# Antibody Fv substitutions against a CAAX prenyl protease 2-like protein

The target is a CAAX prenyl protease 2/Lysostaphin resistance protein A-like domain-containing protein from Bacillota.

Target sequence, whose residues are cited without a prefix: MGWFMAGLATGMAMMLLVHLVQRAGGWVTMGPGEGFGDGRGWASLAALVAVSALEEWFFRGLLFGWMLPRAGSLATLAATSLLFGLLHLGNRVNGLTVFNAVLAGAAFGAARLHTGGLGLAAGIHVGWNLMQWPLLGYPLYGAEERGFLRFPKLLTARPGGPPLLSGGRFGPEASLLDTAAFGLLLVWLLRRMEWL

Starting Fv, with heavy (HC) and light (LC) chains each numbered sequentially: VH: EVQLVESGGGLVQPGGSLRLSCAASGFTYTYYIDHWVRQAPGKGLEWVASINPNSLMISYADSVKGRFTISADTSKNTAYLQMNSLRAEDTAVYYCARKVYTGFFIDIPGFQYWGQGTLVTVSS VL: DIQMTQSPSSLSASVGDRVTITCRASQSIFDDLAWYQQKPGKAPKLLIYSNSNLYSGVPSRFSGSRSGTDFTLTISSLQPEDFATYYCQQHLSALRTFGQGTKVEIK

In silico complex, binder last:
């Protein structure tokens, strides 16, 4: 439980920092929130948390746990990261979104290696998603563009700058700021556990 | 009480093998890295190998690569150093040392805990 | 491979003296240096990590400082229990390396 809460704070802080940079650069416009009176909105929020946690249970719990003693730490990290990135492919992705998904998978895998459990990885993943969507109202992997999900939002974030900086309609995961956030997290974790 | 205890040292002929053990007790930290550090008689400290039992990341000094194998059995709270093809220059007191992680945002990169050491003598 | 060169190899001092020990890295290691104390027949004991941070229970008379790749351990007022051998260790790399040691002897 302590690792999950540390991860939650870390993931939320990472996304908040990305938001503050977006604000300082003028690449996002904020508007009012919506959807808190809708039972479907609350159900969708619960589903987001559950899916994020189940994703980490599968990748960092089952797959990572099975593969680590059989293939070693480098191969396991590489394979789970690539698979995580590939399973986040949709019809509207580009090279940067794929790279960022692989990079996030690597950071979550490093968190799994660092602690020997899935709590830290799951916390970071859930915390980032909670700050991104229900708190700040950024797009999430283009889900609103595709019409799949509708969440309660405290605020609405509308990206308006260069797509490489803002992530555009896809959301922050299509931005270089996502690259920087998860790249720095990965480096920090690798240094902390003395991987080099 | 927190404790690391080495065992398995002794006298061995060149080309021989020994297996050292480092038994840990009293630790409440679940994330740590175990190290072996050796000290030849009258000489300084030389790092030998490390293992992270969670990640299974292993590192060796060049002087022992291919001859020594580090391993861990977390169910027994014990790290091992299998030493093969021993040479006279491997004669040393072998210490195990543990770096622990005491908090998520705190890192103390030094080796906080050490055993008393076990003597390995390689002589014909 | 990061080499650590300690000097002097030994020194003699009296109780109350200010003692300095130097450790030079073969390349930049930032502040990633630890100091250890070892008494005869005993395991090393961590004194300082990350150049200037005292480990728990270490007296404040010990301090560490850096100028470029040159690191200094200072004992401000030597006590009888400080006669020992001191080692630096770089911790930038997972492949840790120690200095050769400095023996501090009673004068």
């Amino acid at each position: 439980m302590g690792w999950f809460m540390a991860g939650l704070a870390t993931g939320m802080a990472m996304m908040l920092l990305v938001h503050l940079v977006q604000r300082a650069g003028g690449w996002v416009t904020m508007g009012p929130g919506e959807g808190f009176g809708d039972g479907r909105g609350w159900a969708s929020l619960a589903a987001l948390v559950a899916v994020s946690a189940l994703e980490e249970w599968f990748f960092r719990g089952l797959l990572f746990g099975w593969m680590l003693p059989r293939a070693g730490s480098l191969a396991t990290l590489a394979a789970t990261s690539l698979l995580f990135g590939l399973l986040h492919l949709g019809n509207r992705v580009n090279g940067l979104t794929v790279f960022n998904a692989v990079l996030a998978g690597a950071a979550f895998g490093a968190a799994r290696l660092h602690t020997g459990g899935l709590g830290l990885a799951a916390g970071i993943h859930v915390g980032w998603n909670l700050m991104q969507w229900p708190l700040l109202g950024y797009p999430l992997y283009g889900a609103e563009e595709r019409g799949f999900l509708r969440f309660p939002k405290l605020l609405t974030a509308r990206p308006g700058g260069p797509p490489l900086l803002s992530g555009g309609r896809f959301g922050p995961e299509a931005s270089l700021l996502d690259t920087a956030a998860f790249g720095l997290l990965l480096v920090w974790l690798l240094r902390r556990m003395e991987w080099l | 009480e927190v404790q690391l205890v080495e065992s398995g040292g002794g006298l061995v002929q060149p080309g021989g093998s020994l297996r050292l053990s480092c038994a840990a007790s009293g630790f409440t930290y679940t994330y740590y890295i175990d190290h072996w550090v050796r000290q030849a008689p009258g000489k300084g400290l030389e790092w030998v190998a490390s293992i992270n039992p969670n990640s299974l990341m292993i590192s060796y000094a060049d002087s022992v690569k291919g001859r020594f194998t580090i391993s861990a059995d977390t169910s027994k709270n014990t790290a091992y150093l299998q030493m093969n093809s021993l040479r006279a220059e491997d004669t040393a007191v072998y210490y195990c040392a543990r770096k622990v992680y005491t908090g998520f945002f705190i890192d103390i990169p030094g080796f906080q805990y050490w055993g008393q050491g076990t003597l390995v003598t390689v002589s014909s | 491979d990061i080499q650590m060169t300690q000097s002097p190899s030994s020194l003699s001092a009296s109780v109350g003296d200010r003692v300095t020990i130097t450790c030079r890295a073969s390349q930049s290691i930032f502040d990633d240096l630890a100091w250890y104390q070892q008494k005869p027949g005993k395991a090393p004991k961590l004194l300082i990590y990350s150049n200037s941070n005292l480990y728990s229970g270490v007296p404040s008379r010990f301090s560490g400082s850096r100028s470029g790749t040159d690191f200094t351990l200072t004992i401000s007022s030597l006590q009888p229990e400080d006669f020992a051998t001191y080692y630096c260790q770089q911790h930038l790399s997972a492949l840790r390396t120690f200095g050769q040691g400095t023996k501090v002897e009673i004068k």

All structures and binding effects described here are predicted by computation, and none has been measured.

## 1. HC F105A/LC R96K

HC F105A/LC R96K is expected to hurt binding severely. In the parent sequence, HC F105 only grazes T10 and R192, while LC R96 forms a salt bridge with E194. The mutant cannot be placed reliably on the target. Lysine preserves the positive charge, so either arginine's broader hydrogen-bonding group or the phenylalanine ring may matter.

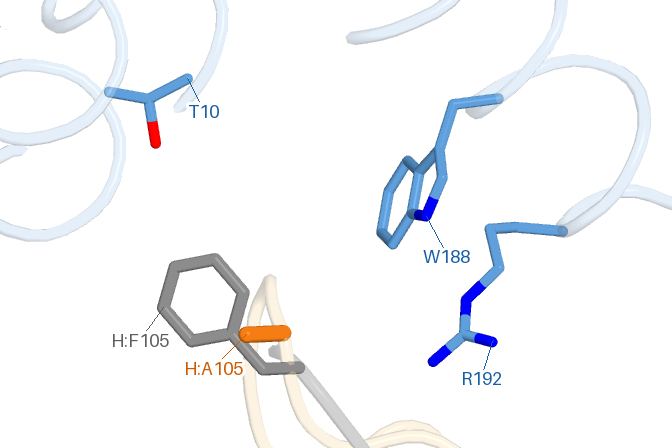
HC F105A near T10, W188 and R192, with the old side chain gray, the new one orange and target residues blue. Dashes in these pictures mark polar contacts in a single prediction; only those that persist from model to model count as bonds in the text.

## 2. HC N52H/HC M57L/LC A94P

With HC N52H/HC M57L/LC A94P, predicted binding is much stronger. HC N52 hardly reaches M193, whereas histidine lies against M193 and H114 and hydrogen-bonds to the latter. HC L57 retains the W195 contact, and LC P94 adds L196 to its contact with E194. HC N54 and HC S55 gain hydrogen bonds to the backbones of H114 and L113, respectively, although HC L56 leaves L68.

A better-seated CDR-H2 is a plausible explanation, but no single substitution can be credited. This mutant becomes the parent sequence.

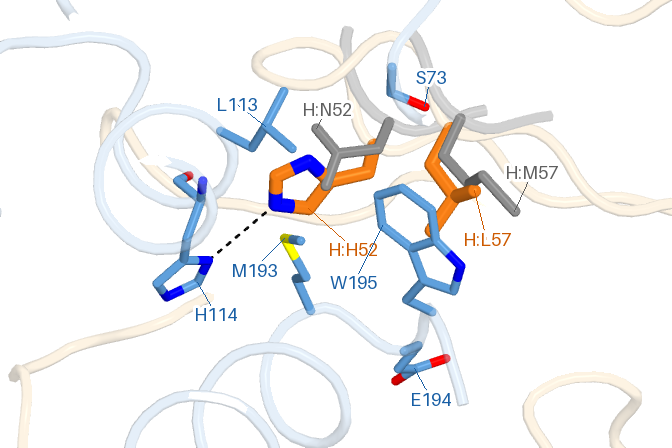
HC N52H/HC M57L beside L113, H114, M193 and W195.

## 3. HC N54V

HC N54V weakens predicted binding. The asparagine hydrogen-bonds to the backbone of H114 and T115 and rests against T115 and G116. Valine has no polar side-chain group and merely brushes this region, and the neighboring backbone bond between HC S55 and L113 also disappears. The position appears to need a partner for the target's exposed backbone, so the parent sequence is kept.

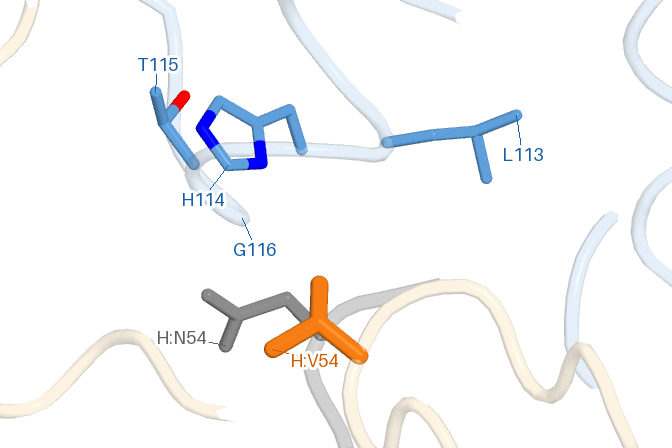
HC N54V alongside L113, H114, T115 and G116.

## 4. HC K99Y/HC Y101Q

For HC K99Y/HC Y101Q, predicted binding is far weaker. HC K99 normally pairs with the charge of E194, while HC Y101 contacts H114 and R192 and hydrogen-bonds to the R192 backbone. The substitutions remove that positive charge and the ring at HC 101, and no dependable binding mode emerges. Either loss could be responsible.

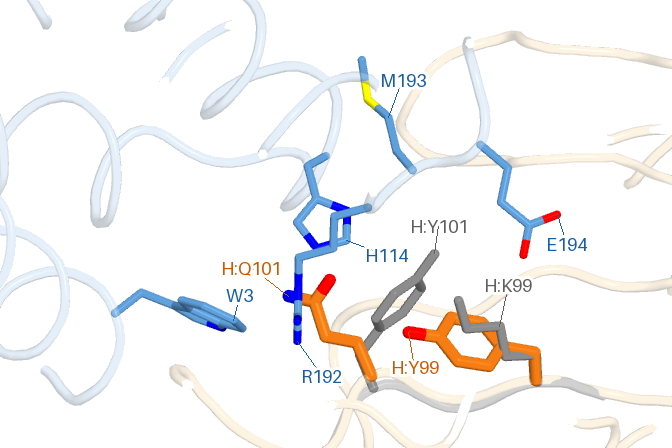
HC K99Y/HC Y101Q laid onto the parent pose, near H114, R192 and E194.

## 5. HC S55A/HC L57I

HC S55A/HC L57I is expected to help. Alanine keeps the serine's packing and backbone bond with L113, and its own backbone gains a hydrogen bond to S73. Isoleucine touches M193 as well as W195, and HC L56 returns to L68. Compact nonpolar side chains seem to suit this largely hydrophobic patch, and both substitutions enter the parent sequence.

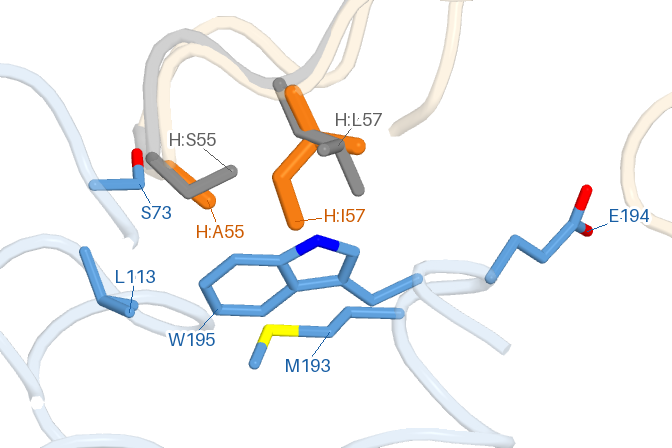
HC S55A/HC L57I with S73, L113, M193 and W195.

## 6. HC N54P/LC P94L/LC R96T

A large loss of predicted binding follows HC N54P/LC P94L/LC R96T. The mutant's position on the target is uncertain, so only the parent contacts offer an explanation. Proline lacks the amide with which HC N54 bonds to the H114 backbone, and threonine cannot replace the LC R96 salt bridge to E194. Leucine also displaces the proline that fits against E194 and L196.

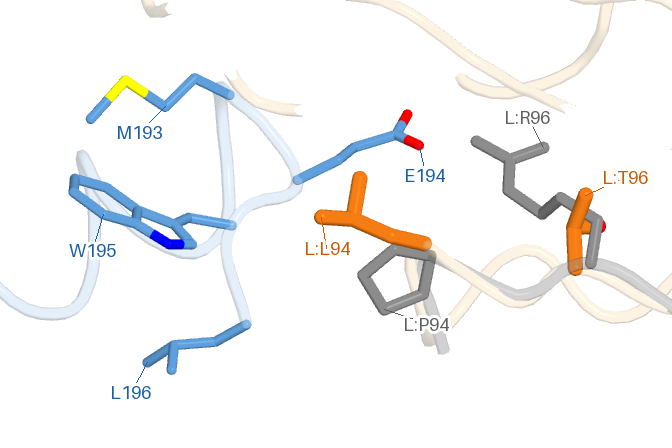
LC P94L/LC R96T superimposed on the parent pose, beside E194 and L196.

## 7. HC A55Y

HC A55Y is expected to hurt substantially. Alanine sits against L113, with its backbone bonded to L113 and S73, whereas tyrosine makes no consistent target contact. The effect spreads along the loop, as HC H52 and HC N54 both lose their hydrogen bonds to H114. The ring is probably too large for a position where the two backbones approach so closely.

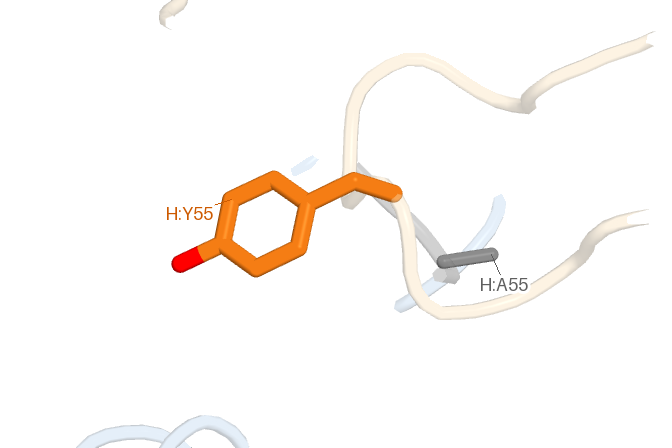
HC A55Y, with the parent binder laid onto the mutant's pose.

## 8. HC Y101F/LC L92R/LC P94V

Predicted binding is weaker with HC Y101F/LC L92R/LC P94V. Phenylalanine preserves the contacts with H114 and R192 but lacks the hydroxyl that bonds to the R192 backbone. At LC 92, a backbone hydrogen bond to R191 gives way to a close approach of like charges. LC V94 touches E194 but misses L196, and HC N54 loses its packing with T115. Each substitution could contribute to the decline.

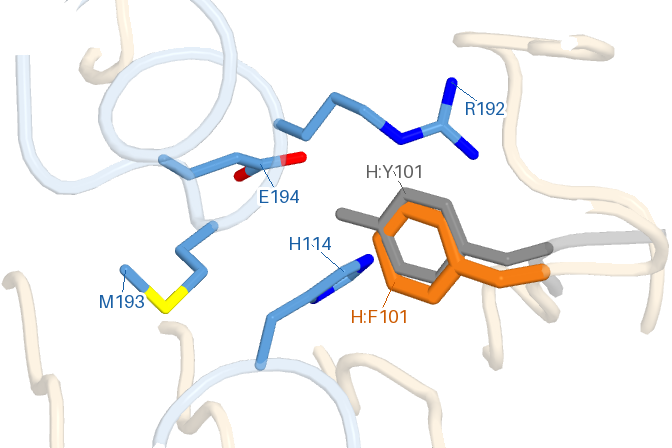
HC Y101F among H114, R192, M193 and E194.

## 9. HC H52R/HC I106Y/LC L92F

HC H52R/HC I106Y/LC L92F makes predicted binding much weaker. The substituted positions themselves explain little of this. HC R52 keeps the histidine's contacts and adds a bond to the H114 backbone, HC Y106 retains the backbone bond to R192, and LC F92 keeps its bond to R191 while also leaning against it.

The visible loss is at HC N54, which separates from H114, T115 and G116. The longer arginine may displace this neighbor, although that effect is not isolated.

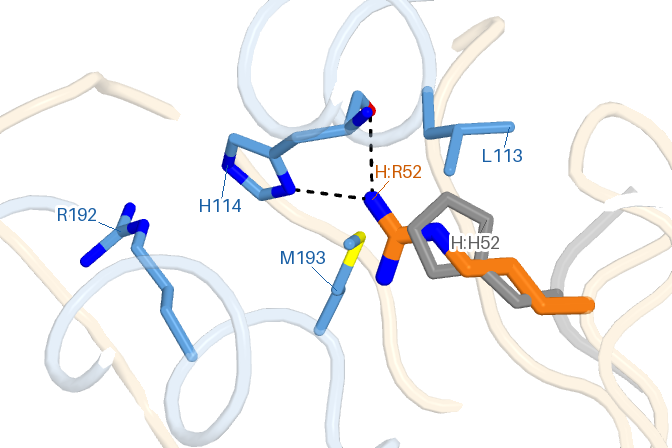
HC H52R next to L113, H114, R192 and M193.

## 10. HC I57Q/LC R96N

HC I57Q/LC R96N is expected to hurt greatly. Glutamine puts a polar amide where isoleucine meets the hydrophobic M193 and W195, and asparagine removes the charge with which LC R96 engages E194. Both changes look chemically unfavorable, but the modelled complex is too uncertain to show what replaces those contacts.

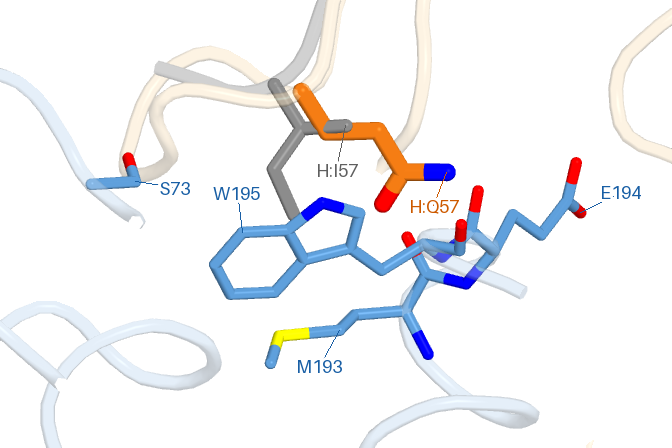
HC I57Q placed on the parent pose, near S73, M193 and W195.

## 11. HC Y31W/HC N54L/HC D107S

Under HC Y31W/HC N54L/HC D107S, predicted binding falls sharply. In the parent sequence, HC Y31 hydrogen-bonds to W3 and contacts W3 and T115, while HC D107 is only marginally in touch with R192. No credible placement is found for the mutant. Leucine, like valine, removes the hydrogen-bonding side chain at HC 54, and the bulky tryptophan may add crowding.

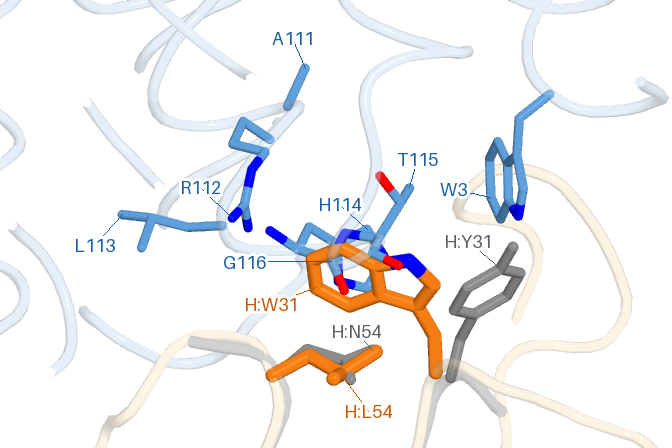
HC Y31W/HC N54L overlaid on the parent pose, with W3, H114, T115 and G116.

## 12. HC Y31G/HC F105Q

The pair HC Y31G/HC F105Q gives weaker predicted binding. Glycine gives up the tyrosine's contacts with W3 and T115, and glutamine does not sustain even the phenylalanine's faint contacts with T10 and R192. HC F104 also leaves W3 and L120, and HC G103 loses its backbone bond to R192. One or both of the removed side chains may help to support CDR-H3.

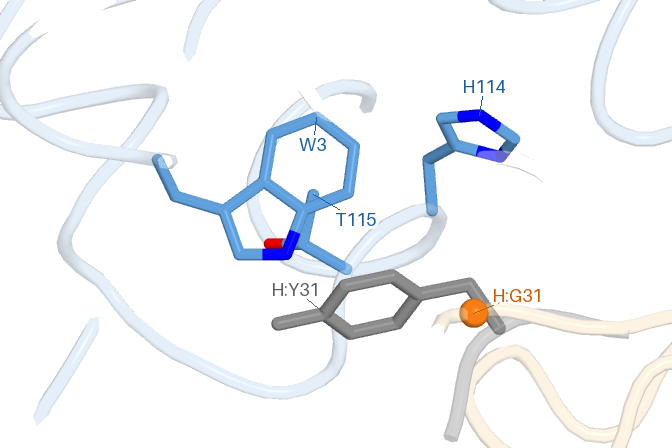
HC Y31G opposite W3, H114 and T115.

## 13. HC I57K/LC P94V

HC I57K/LC P94V is expected to hurt markedly. Lysine introduces a charge at the position facing M193 and W195, while valine replaces the proline that touches E194 and L196. The mutant has no well-defined binding mode. Like the glutamine of mutant 10, the lysine may be mismatched to a hydrophobic surface, but both are accompanied by another substitution.

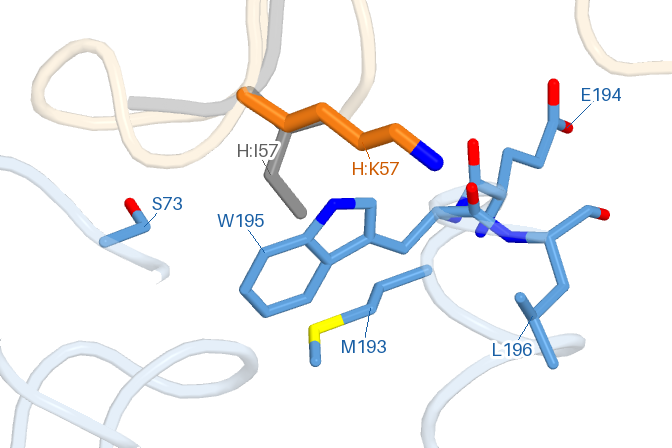
HC I57K set onto the parent pose, beside M193, E194 and W195.

## 14. HC Y31V

With HC Y31V, predicted binding is much stronger. Valine forfeits the hydrogen bond to W3 but still contacts W3 and T115 and now meets H114. CDR-H3 also engages more fully, with HC F104 reaching L189, HC F105 reaching A6 and HC D107 settling against R192.

A compact branched side chain may let the loops sit closer while preserving packing that glycine cannot supply. The gain belongs to this substitution alone, and it joins the parent sequence.

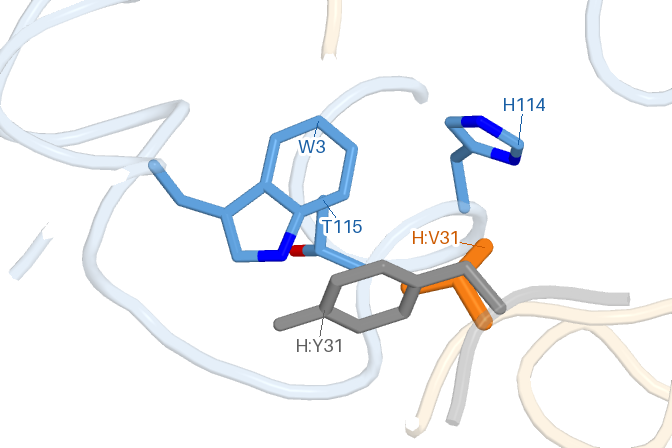
HC Y31V facing W3, H114 and T115.

## 15. HC Y101H/HC F105S/HC I106Q

HC Y101H/HC F105S/HC I106Q is expected to hurt. Histidine still touches H114 and R192 but loses the tyrosine's bond to the R192 backbone. HC S105 leaves A6, and the backbone bonds from HC 103, 104 and 106 to R192 all vanish. A new salt bridge between HC D107 and R192 does not compensate, which suggests that the loop's shape matters more than an added charge pair.

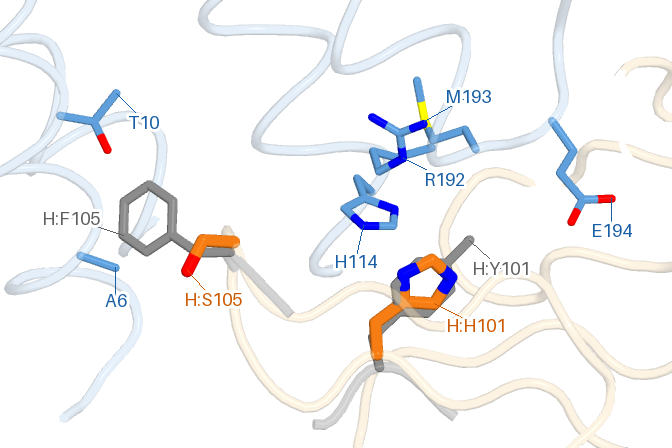
HC Y101H/HC F105S with A6, T10, H114 and R192.

## 16. HC A55R/HC I106D/LC P94T

Predicted binding is far weaker for HC A55R/HC I106D/LC P94T. HC D106 keeps the backbone bond to R192 and adds a salt bridge. HC R55 reaches M193 and bonds to the L113 backbone through its side chain, replacing alanine's backbone-to-backbone bond. However, HC N54 loses its bonds to H114 and T115, and LC T94 misses L196. As with tyrosine, bulk at HC 55 may unseat the loop.

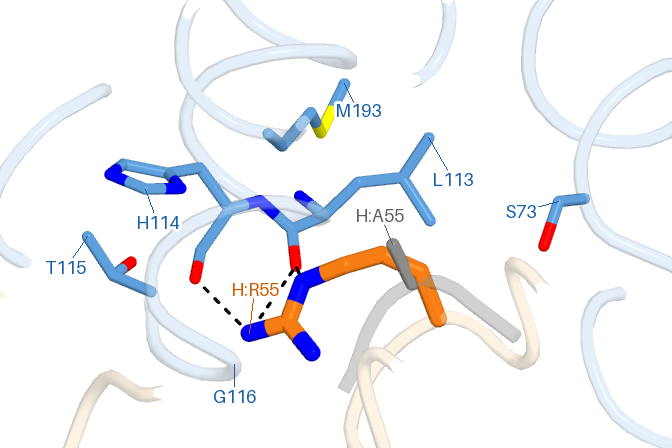
HC A55R amid S73, L113, H114, T115 and M193.

## 17. HC I57L

HC I57L leaves predicted binding essentially unchanged, and the parent sequence is retained. Leucine contacts M193 and W195 as isoleucine does. The backbone bond from HC A55 to S73 is lost, so it appears dispensable. The equivalence also suggests that HC S55A supplies the benefit in mutant 5, although the surrounding sequence differs.

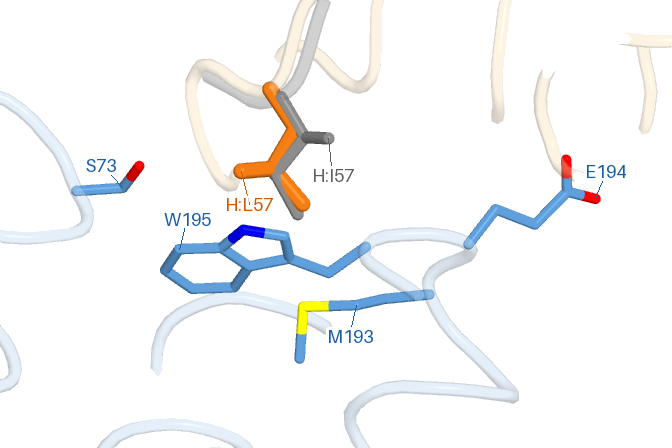
HC I57L close to S73, M193, E194 and W195.

## The final design and the target's preferences

The best design is mutant 14, which differs from the start by HC Y31V/HC N52H/HC S55A/HC M57I/LC A94P. Its predicted binding is much stronger than that of the starting Fv, and its interface is modelled with confidence.

Final sequence: VH: EVQLVESGGGLVQPGGSLRLSCAASGFTYTVYIDHWVRQAPGKGLEWVASIHPNALIISYADSVKGRFTISADTSKNTAYLQMNSLRAEDTAVYYCARKVYTGFFIDIPGFQYWGQGTLVTVSS VL: DIQMTQSPSSLSASVGDRVTITCRASQSIFDDLAWYQQKPGKAPKLLIYSNSNLYSGVPSRFSGSRSGTDFTLTISSLQPEDFATYYCQQHLSPLRTFGQGTKVEIK

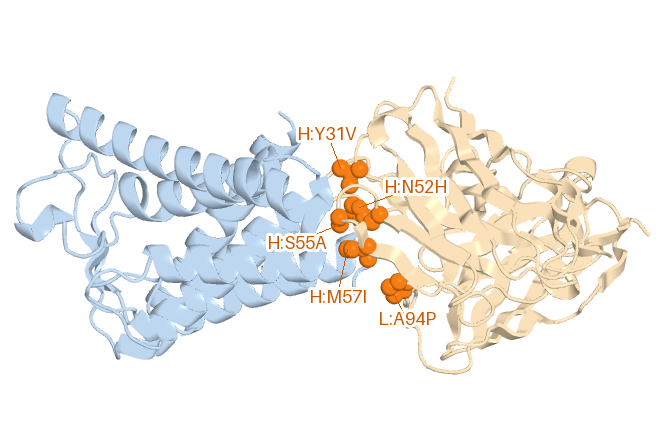
The final complex, with the target pale blue, the binder pale orange and side chains that differ from the start as orange spheres.

Around L113 to G116, the predictions favor a close fit to the target backbone. Single substitutions support a compact hydrophobic valine at HC 31, a hydrogen-bonding asparagine at HC 54 and a small residue at HC 55. Histidine at HC 52 complements these by engaging H114.

At the target's C-terminal end, they favor isoleucine or leucine at HC 57 against M193 and W195, proline at LC 94 against L196, and the positive charges of HC K99 and LC R96 beside E194. R192 is held by the HC Y101 hydroxyl and the CDR-H3 backbone, while HC F104 and HC F105 present aromatic rings to the hydrophobic helical surface around W3, A6 and W188. Most of these preferences rest on contacts and combined substitutions and are less certain.

The predictions argue against bulk at HC 55 and a nonpolar residue at HC 54 and, more tentatively, against polar residues at HC 57, replacement of LC R96 and a positive charge facing R191. In these models, a new salt bridge or hydrogen bond does not make up for dislodging HC N54 or the backbone bonds around R192.